Side-chain swaps in a nanobody against a bacterial DUF7674 domain-containing protein

The largely helical site on this bacterial DUF7674 domain-containing protein mixes nonpolar side chains with charged ones, so a binder must bury the former without stranding the latter away from water or a partner. All structures and binding effects here were model predictions, and experiments might show otherwise.

Target sequence: MNSKKLNMMLIENFPNLIDKYNEEVEWQEGDDTGSHTVYGDVLAPYLIECIVQNNESEVIKILKFIERILELNIKYSDEVIAFSILERIEYEYRNSILLNSNYGELSKKVIEEIRKFNSQ

Starting nanobody: QVQLVESGGGLVQAGGSLRLSCAASGNISIFRTWGWYRQTPGSQRELVATIYPGVNSTAGNTNYVDSVKGRFTISGDNAKNTVYLQMSSLKPEDTAVYYCNLELRGFSEGRRYTYWGQGTQVTVSS

Folding the sequences together gives this model.
Amino acid sequence: MNSKKLNMMLIENFPNLIDKYNEEVEWQEGDDTGSHTVYGDVLAPYLIECIVQNNESEVIKILKFIERILELNIKYSDEVIAFSILERIEYEYRNSILLNSNYGELSKKVIEEIRKFNSQ
Amino acid sequence: QVQLVESGGGLVQAGGSLRLSCAASGNISIFRTWGWYRQTPGSQRELVATIYPGVNSTAGNTNYVDSVKGRFTISGDNAKNTVYLQMSSLKPEDTAVYYCNLELRGFSEGRRYTYWGQGTQVTVSS
Repeated sequence: MNSKKLNMMLIENFPNLIDKYNEEVEWQEGDDTGSHTVYGDVLAPYLIECIVQNNESEVIKILKFIERILELNIKYSDEVIAFSILERIEYEYRNSILLNSNYGELSKKVIEEIRKFNSQ
Repeated sequence: QVQLVESGGGLVQAGGSLRLSCAASGNISIFRTWGWYRQTPGSQRELVATIYPGVNSTAGNTNYVDSVKGRFTISGDNAKNTVYLQMSSLKPEDTAVYYCNLELRGFSEGRRYTYWGQGTQVTVSS
């Protein structure tokens, strides 16, 4: 798994993000731009927008996509999901019923780890 | 601080087997990668095997140097914060000091921490 492959997975599953994706990567390394940056600047804001707009179906789609990435059991993509998406979402939307009702099992384990750390 | 304690090294005849263990003290992040490395005098430390257990799996993603494939198996026990290296069909060229390595990534600004054990001698005689 490298950044290009993980970035292409994002656009294949969310082709509506292509303009925001291109805007993000053109000034950087294009499709080889680090996935922490791409997911943090493109997917995370989109997820937040969907939460704020109460767009339940799109939130569920995004959370299912995140869960599928965690199921790959790959260090790079697991860290992208955890540190570039879930850490921020948990910080800002800890009490969201929409999120907490729809996280997958692996995503819940990551959220529990974040909560354990933050309770210190 | 995390401390690593290796065990299981020793002297064995060629063709024999040894099992190395490395236990981590303290609480460690689920974002962890274990490694075994080995070193002979005058050489750089060489990667032998790595395991990334993943969020929920001890049978996680493994990698081996070609010279040990089929002979060595890395495995983990997340409940015990322990990694193992099962070494079989040992050869004199496997003689080295074996080091446990643990890489952690925590949620405090995503910092990476790397820990090394003190090493355990493995000697394979003809």

Each round modified the parent, the best design so far. Numbering ran sequentially along each chain, without an antibody scheme.

Round 1 changed phenylalanine 31 to leucine and leucine 104 to phenylalanine, which strengthened the predicted association relative to the parent. Binder Phe31 had rested against target Asp78, Ala82, Phe83 and Val110, whereas the smaller leucine only grazed that area. Position 104 made no steady contact either way, and binder Arg105 lost its salt bridge to target Glu79, so the contacts did not explain the gain. Both swaps were kept.

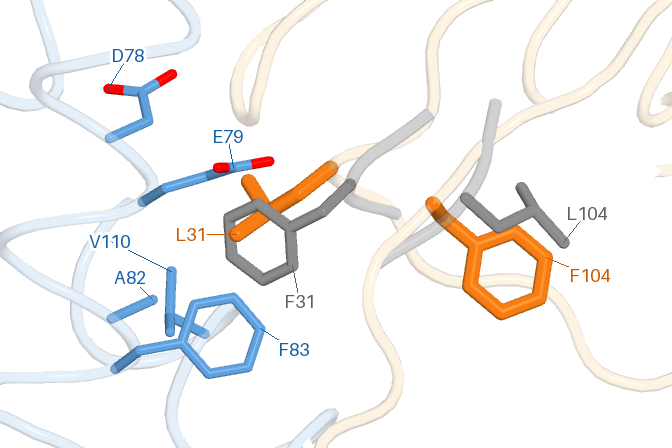
Phenylalanine 31 to leucine and leucine 104 to phenylalanine (old gray, new orange), with target Asp78, Ala82 and Phe83 (blue). Each close-up shows one of several predicted models, with close polar atoms joined by dashes; the description keeps to bonds found in a majority of the models.

In round 2, with proline 53 changed to leucine and phenylalanine 107 to proline, predicted affinity fell. Position 53 lost its backbone hydrogen bond to target Asn73. Binder Pro107 retained target Phe83 and Phe117 and added Asn118, but gave up Ala82, Glu87, Glu113 and Ile114, probably leaving nonpolar surface uncovered.

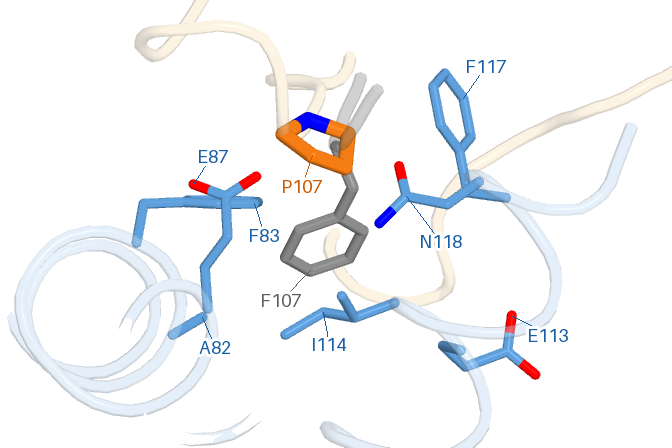
Phenylalanine 107 to proline, with target Phe83, Ile114 and Phe117.

Round 3 tried glycine 106 to arginine and phenylalanine 107 to proline: modelled binding was down against the parent. Binder Arg106 reached target Phe117, but this apparently did not compensate for the phenyl ring's lost contacts with target Ala82, Glu87 and Glu113.

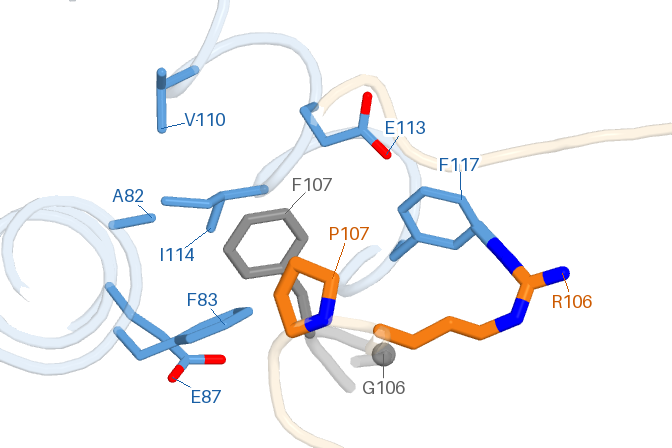
Glycine 106 to arginine and phenylalanine 107 to proline, with target Phe83 and Phe117.

Swapped into the parent in round 4, tyrosine 52 to histidine and serine 57 to tyrosine impaired predicted binding. The binder's smaller His52 still hydrogen-bonded to target Asp78 but no longer packed against it or Asn73, and binder Thr33 lost its hydrogen bond to target Lys75. Neither residue at position 57 engaged the target steadily.

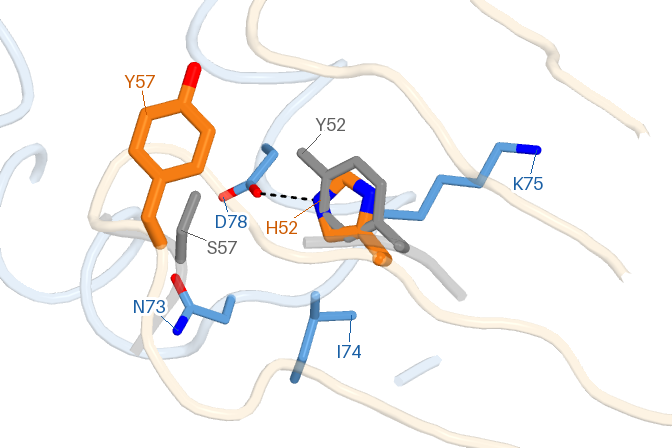
Tyrosine 52 to histidine and serine 57 to tyrosine, with target Lys75 and Asp78.

Round 5, leucine 31 to phenylalanine and proline 53 to serine, weakened the computed association relative to the parent. The restored ring met target Asp78, Ala82 and Val110, and the backbone bond to target Asn73 shifted from position 53 to binder Gly54. Losing the bond between binder Thr33 and target Lys75 may have offset the added packing.

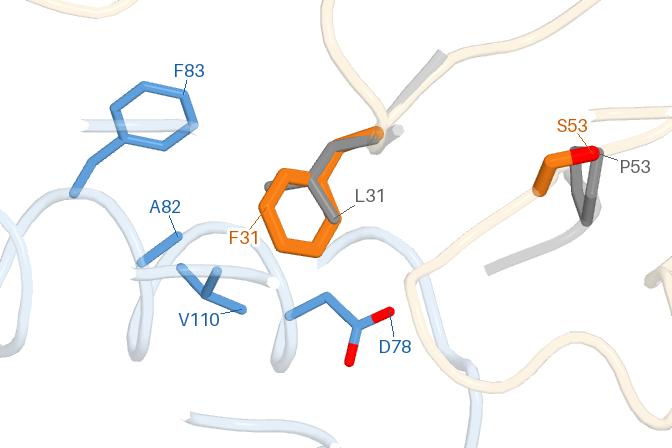
Leucine 31 to phenylalanine and proline 53 to serine, with target Asp78, Ala82 and Val110.

When the binder carried threonine 33 to serine and glycine 54 to proline in round 6, its predicted affinity fell sharply. Binder Ser33 preserved the hydrogen bond to target Lys75. Binder Pro54 pressed against target Asn73, but neighbouring Pro53 lost its bond to that residue and binder Val55 left target Val110. The loop may have needed glycine's backbone freedom.

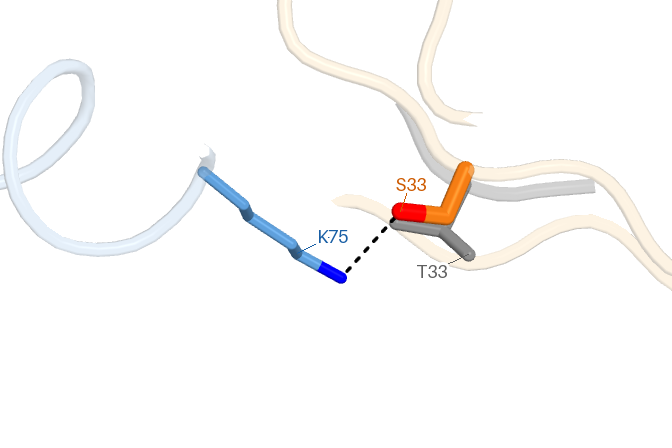
Threonine 33 to serine, with target Lys75.

Round 7 tried arginine 105 to phenylalanine and glycine 106 to methionine: computed binding was down. Binder Phe105 lay against target Phe83, as arginine had, and binder Met106 reached target Phe117, while binder Ile30 left target Lys109. These contacts offered no clear explanation.

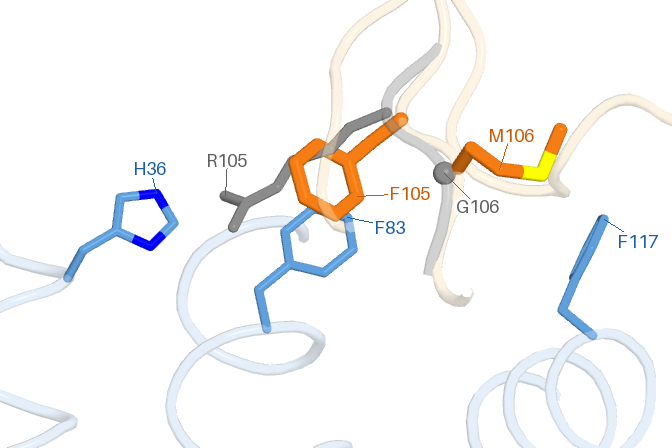
Arginine 105 to phenylalanine and glycine 106 to methionine, with target Phe83 and Phe117.

Introduced in round 8, asparagine 27 to aspartate and glycine 54 to lysine severely impaired predicted binding. Binder Asp27 gained a salt bridge to target Lys116. As in round 6, however, binder Pro53 lost its bond to target Asn73 and binder Val55 left target Val110, again suggesting that the loop depended on glycine.

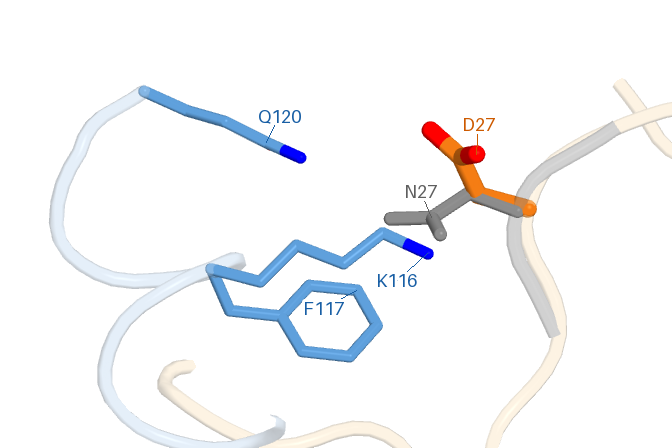
Asparagine 27 to aspartate, with target Lys116 and Gln120.

Round 9, isoleucine 30 to leucine and leucine 31 to lysine, greatly weakened the modelled association. Binder Ile30 had leaned on target Lys109, Val110 and Glu113, but the variant could not be placed reliably, leaving its contacts unknown. Burying a charge near target Ala82 and Phe83 was one possible cost.

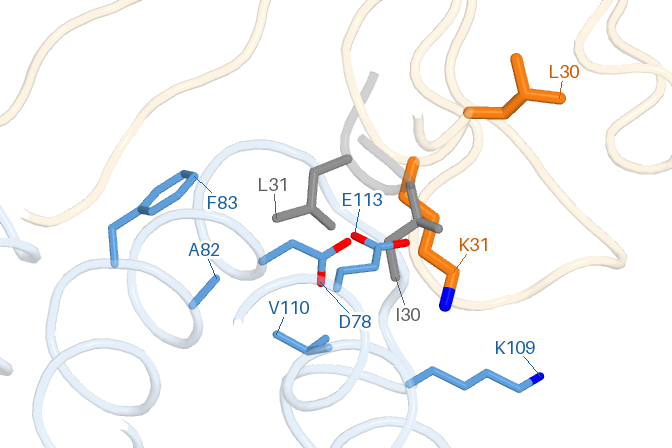
Isoleucine 30 to leucine and leucine 31 to lysine, with target Phe83 and Val110.

In round 10, with threonine 33 changed to tryptophan and serine 108 to histidine, expected affinity fell. Binder Trp33 lay against target Lys75 without threonine's hydrogen bond, plausibly a poor trade beside a charged amine. A new backbone bond from binder His108 to target Glu87 did not rescue the pair.

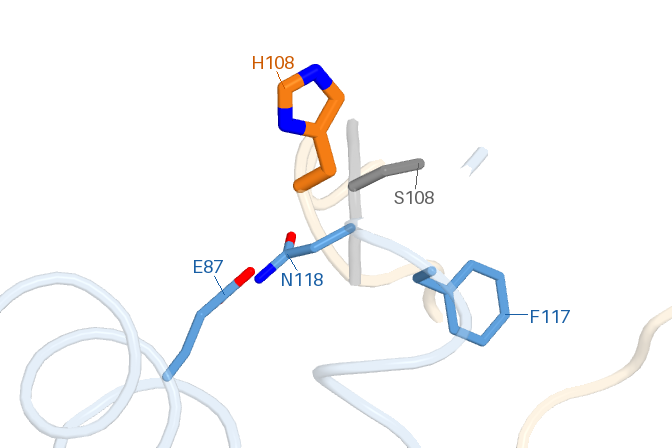
Serine 108 to histidine, with target Glu87 and Asn118.

Round 11 tried serine 29 to aspartate and leucine 31 to isoleucine: predicted binding was far below the parent's. Binder Ile31 settled against target Asp78 and Glu79. Where serine had only brushed the surface, binder Asp29 put a negative charge beside target Glu113, probably causing repulsion.

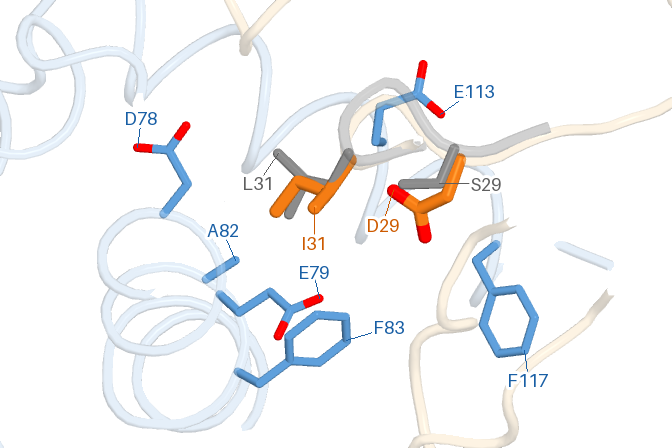
Serine 29 to aspartate and leucine 31 to isoleucine, with target Asp78, Glu79 and Glu113.

Swapped in during round 12, tyrosine 52 to proline and proline 53 to tyrosine greatly impaired computed binding. No reliable arrangement emerged. Proline lacks the aromatic ring and hydroxyl of binder Tyr52, so packing along target Asn73, Ile74 and Lys75 and the hydrogen bond to Asp78 were plausibly lost.

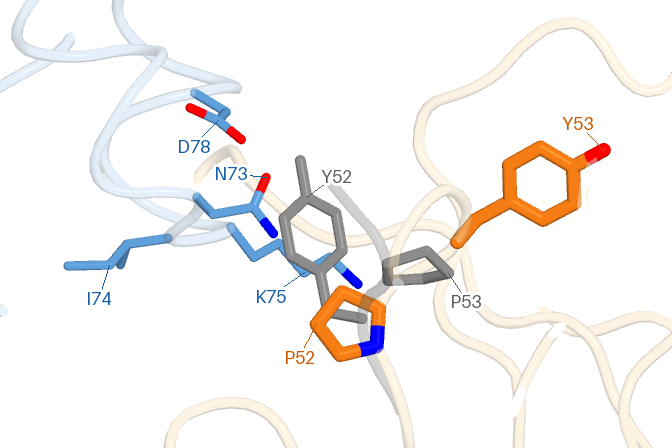
Tyrosine 52 to proline and proline 53 to tyrosine, laid onto the parent's pose, with target Asn73, Lys75 and Asp78.

Round 13, leucine 31 to tryptophan and threonine 58 to leucine, markedly weakened the predicted association. Binder Trp31 spread across target Asp78, Glu79, Ala82, Phe83, Val110 and Glu113, yet binder positions 52, 53 and 58 all lost contacts with target Asn73. The bulky indole may have displaced the neighbouring loop, although its effect was not isolated.

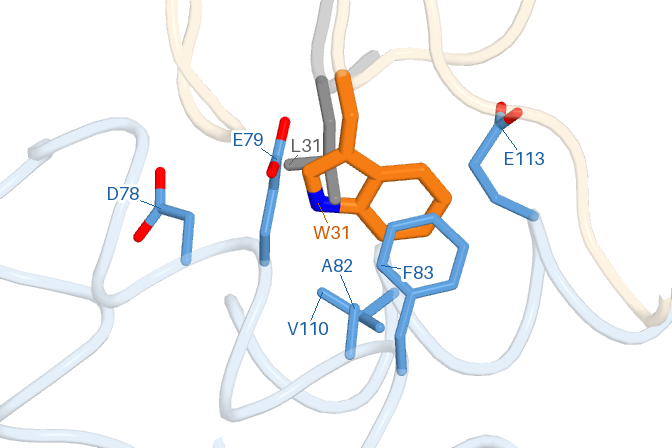
Leucine 31 to tryptophan, with target Asp78, Phe83 and Val110.

When the binder carried serine 29 to phenylalanine and proline 53 to leucine in round 14, its predicted affinity rose. Binder Phe29 covered target Ala82, Phe83, Glu113, Ile114 and Phe117, a mostly nonpolar patch that suited an aromatic ring and that serine had hardly reached. Binder Leu53 lost the bond to target Asn73, while binder Asn27 and Asn56 gained hydrogen bonds to the target backbone at Phe117 and Glu71, respectively. These changes had also appeared in round 2, making the new ring a plausible, though unisolated, contributor. Both swaps were kept.

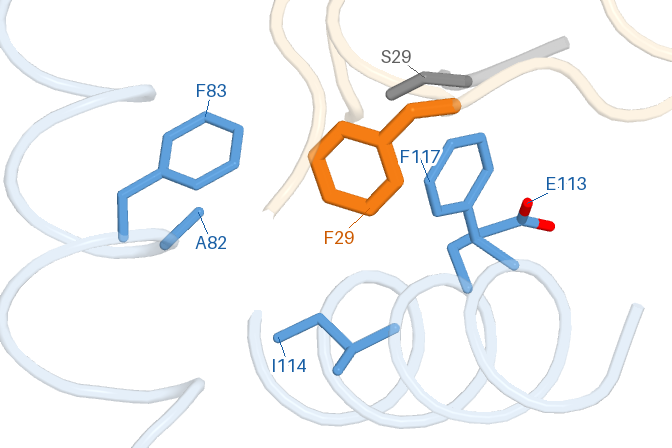
Serine 29 to phenylalanine, with target Phe83, Ile114 and Phe117.

Round 15 tried isoleucine 28 to glutamine and phenylalanine 104 to tryptophan: modelled binding was far below the new parent's. In that parent, binder Phe104 rested on target Phe117 and binder Ile28 skimmed it. Neither replacement did so, and binder Asn27 lost its hold there too, suggesting that the cluster around this ring had loosened.

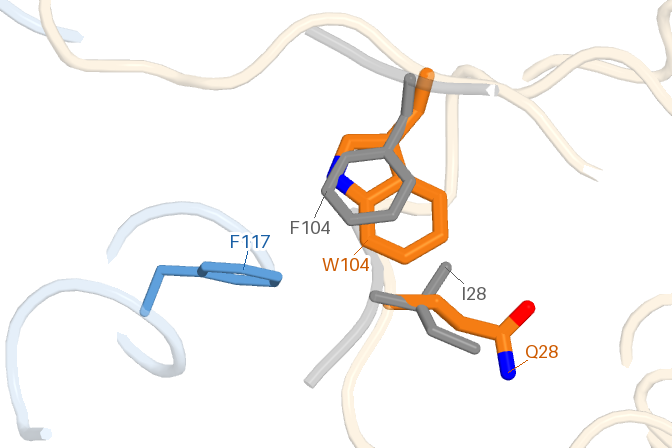
Isoleucine 28 to glutamine and phenylalanine 104 to tryptophan, with target Phe117.

Introduced in round 16, isoleucine 28 to glutamate and phenylalanine 107 to tyrosine severely impaired predicted binding. Binder Tyr107 retained phenylalanine's contacts and added target Glu113. As in round 15, however, binder Asn27 left target Phe117 and binder Phe29 left target Ala82, hinting that nonpolar Ile28 had helped position its loop.

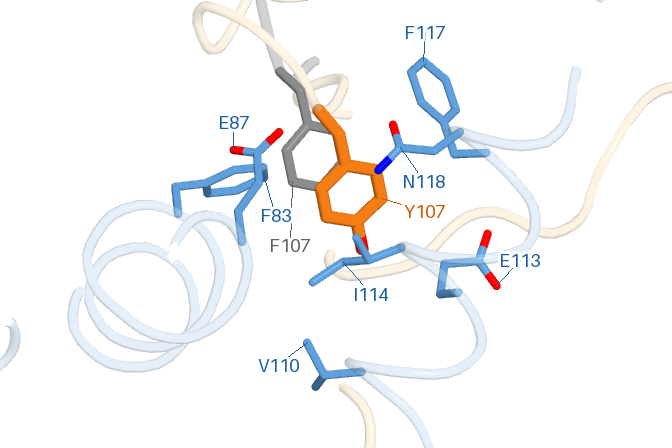
Phenylalanine 107 to tyrosine, with target Phe83, Glu113 and Phe117.

Round 17, asparagine 56 to threonine and phenylalanine 107 to proline, strengthened the computed association relative to the parent. Binder Thr56 hydrogen-bonded to target Asn73 instead of Glu71, and the backbones of binder Leu53 and Thr58 joined it as Ala59 let go. Binder Pro107 retained target Phe83, Ile114 and Phe117, and binder Ser108 gained a backbone bond to target Glu87. Proline may have been better tolerated than in rounds 2 and 3 because binder Phe29 now shared that patch. Both swaps were kept.

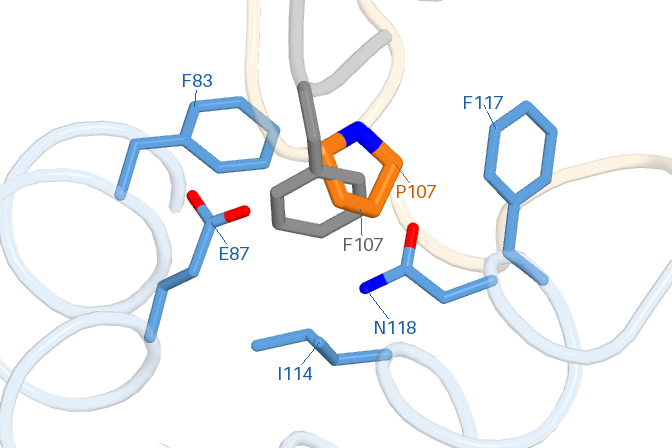
Phenylalanine 107 to proline, with target Phe83, Glu87 and Phe117.

In round 18, with tyrosine 52 changed to leucine and leucine 53 to tyrosine, predicted affinity fell. Binder Leu52 retained target Lys75 but lost Ile74 and the hydrogen bond to Asp78. Binder positions 53 and 56 lost their bonds to target Asn73, and binder Thr33 its bond to target Lys75. New backbone bonds from binder Val55 apparently did not compensate.

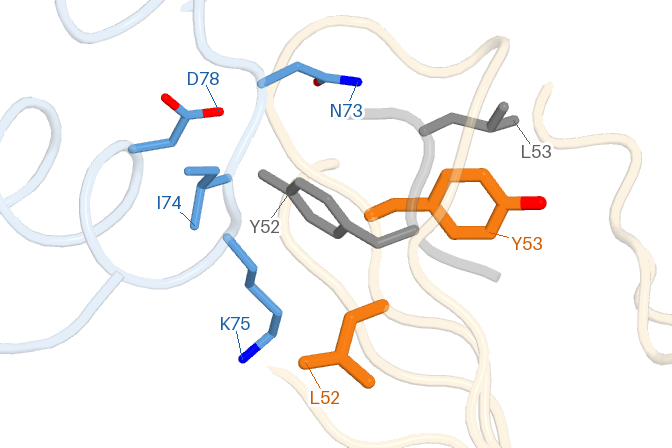
Tyrosine 52 to leucine and leucine 53 to tyrosine, with target Asn73, Lys75 and Asp78.

The round 17 design was best overall, with predicted binding far better than at the start. Its sequence was: QVQLVESGGGLVQAGGSLRLSCAASGNIFILRTWGWYRQTPGSQRELVATIYLGVTSTAGNTNYVDSVKGRFTISGDNAKNTVYLQMSSLKPEDTAVYYCNLEFRGPSEGRRYTYWGQGTQVTVSS

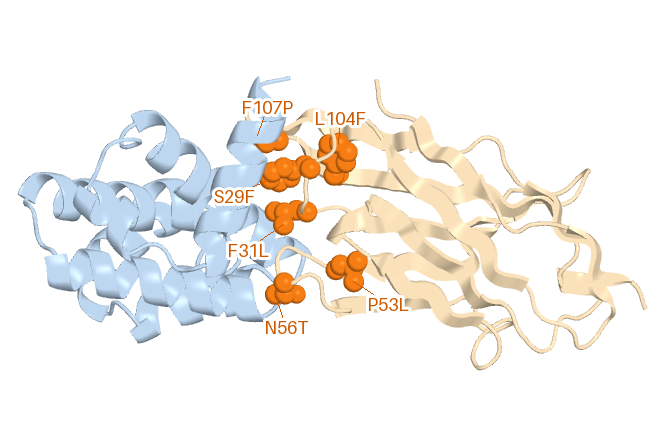
The final complex, with the target pale blue, the binder pale orange and side chains differing from the start as orange spheres.

Overall, the predictions favored nonpolar cover over target Phe83, Ile114 and Phe117, supplied by binder Phe29, Phe104 and Pro107, with proline succeeding only alongside Phe29 and Thr56. They also favored hydrogen bonds from a small hydroxyl side chain at binder position 33 to target Lys75, from tyrosine at 52 to target Asp78, and from threonine at 56 and the nearby backbone to target Asn73. Aliphatic residues at binder positions 28, 30 and 55, leucine at 31 and glycine at 54 completed the preferred surface. Although paired swaps left individual effects uncertain, the predictions argued against polar residues at binder position 28, an acid at 29, lysine or tryptophan at 31, and replacing Tyr52 or Gly54.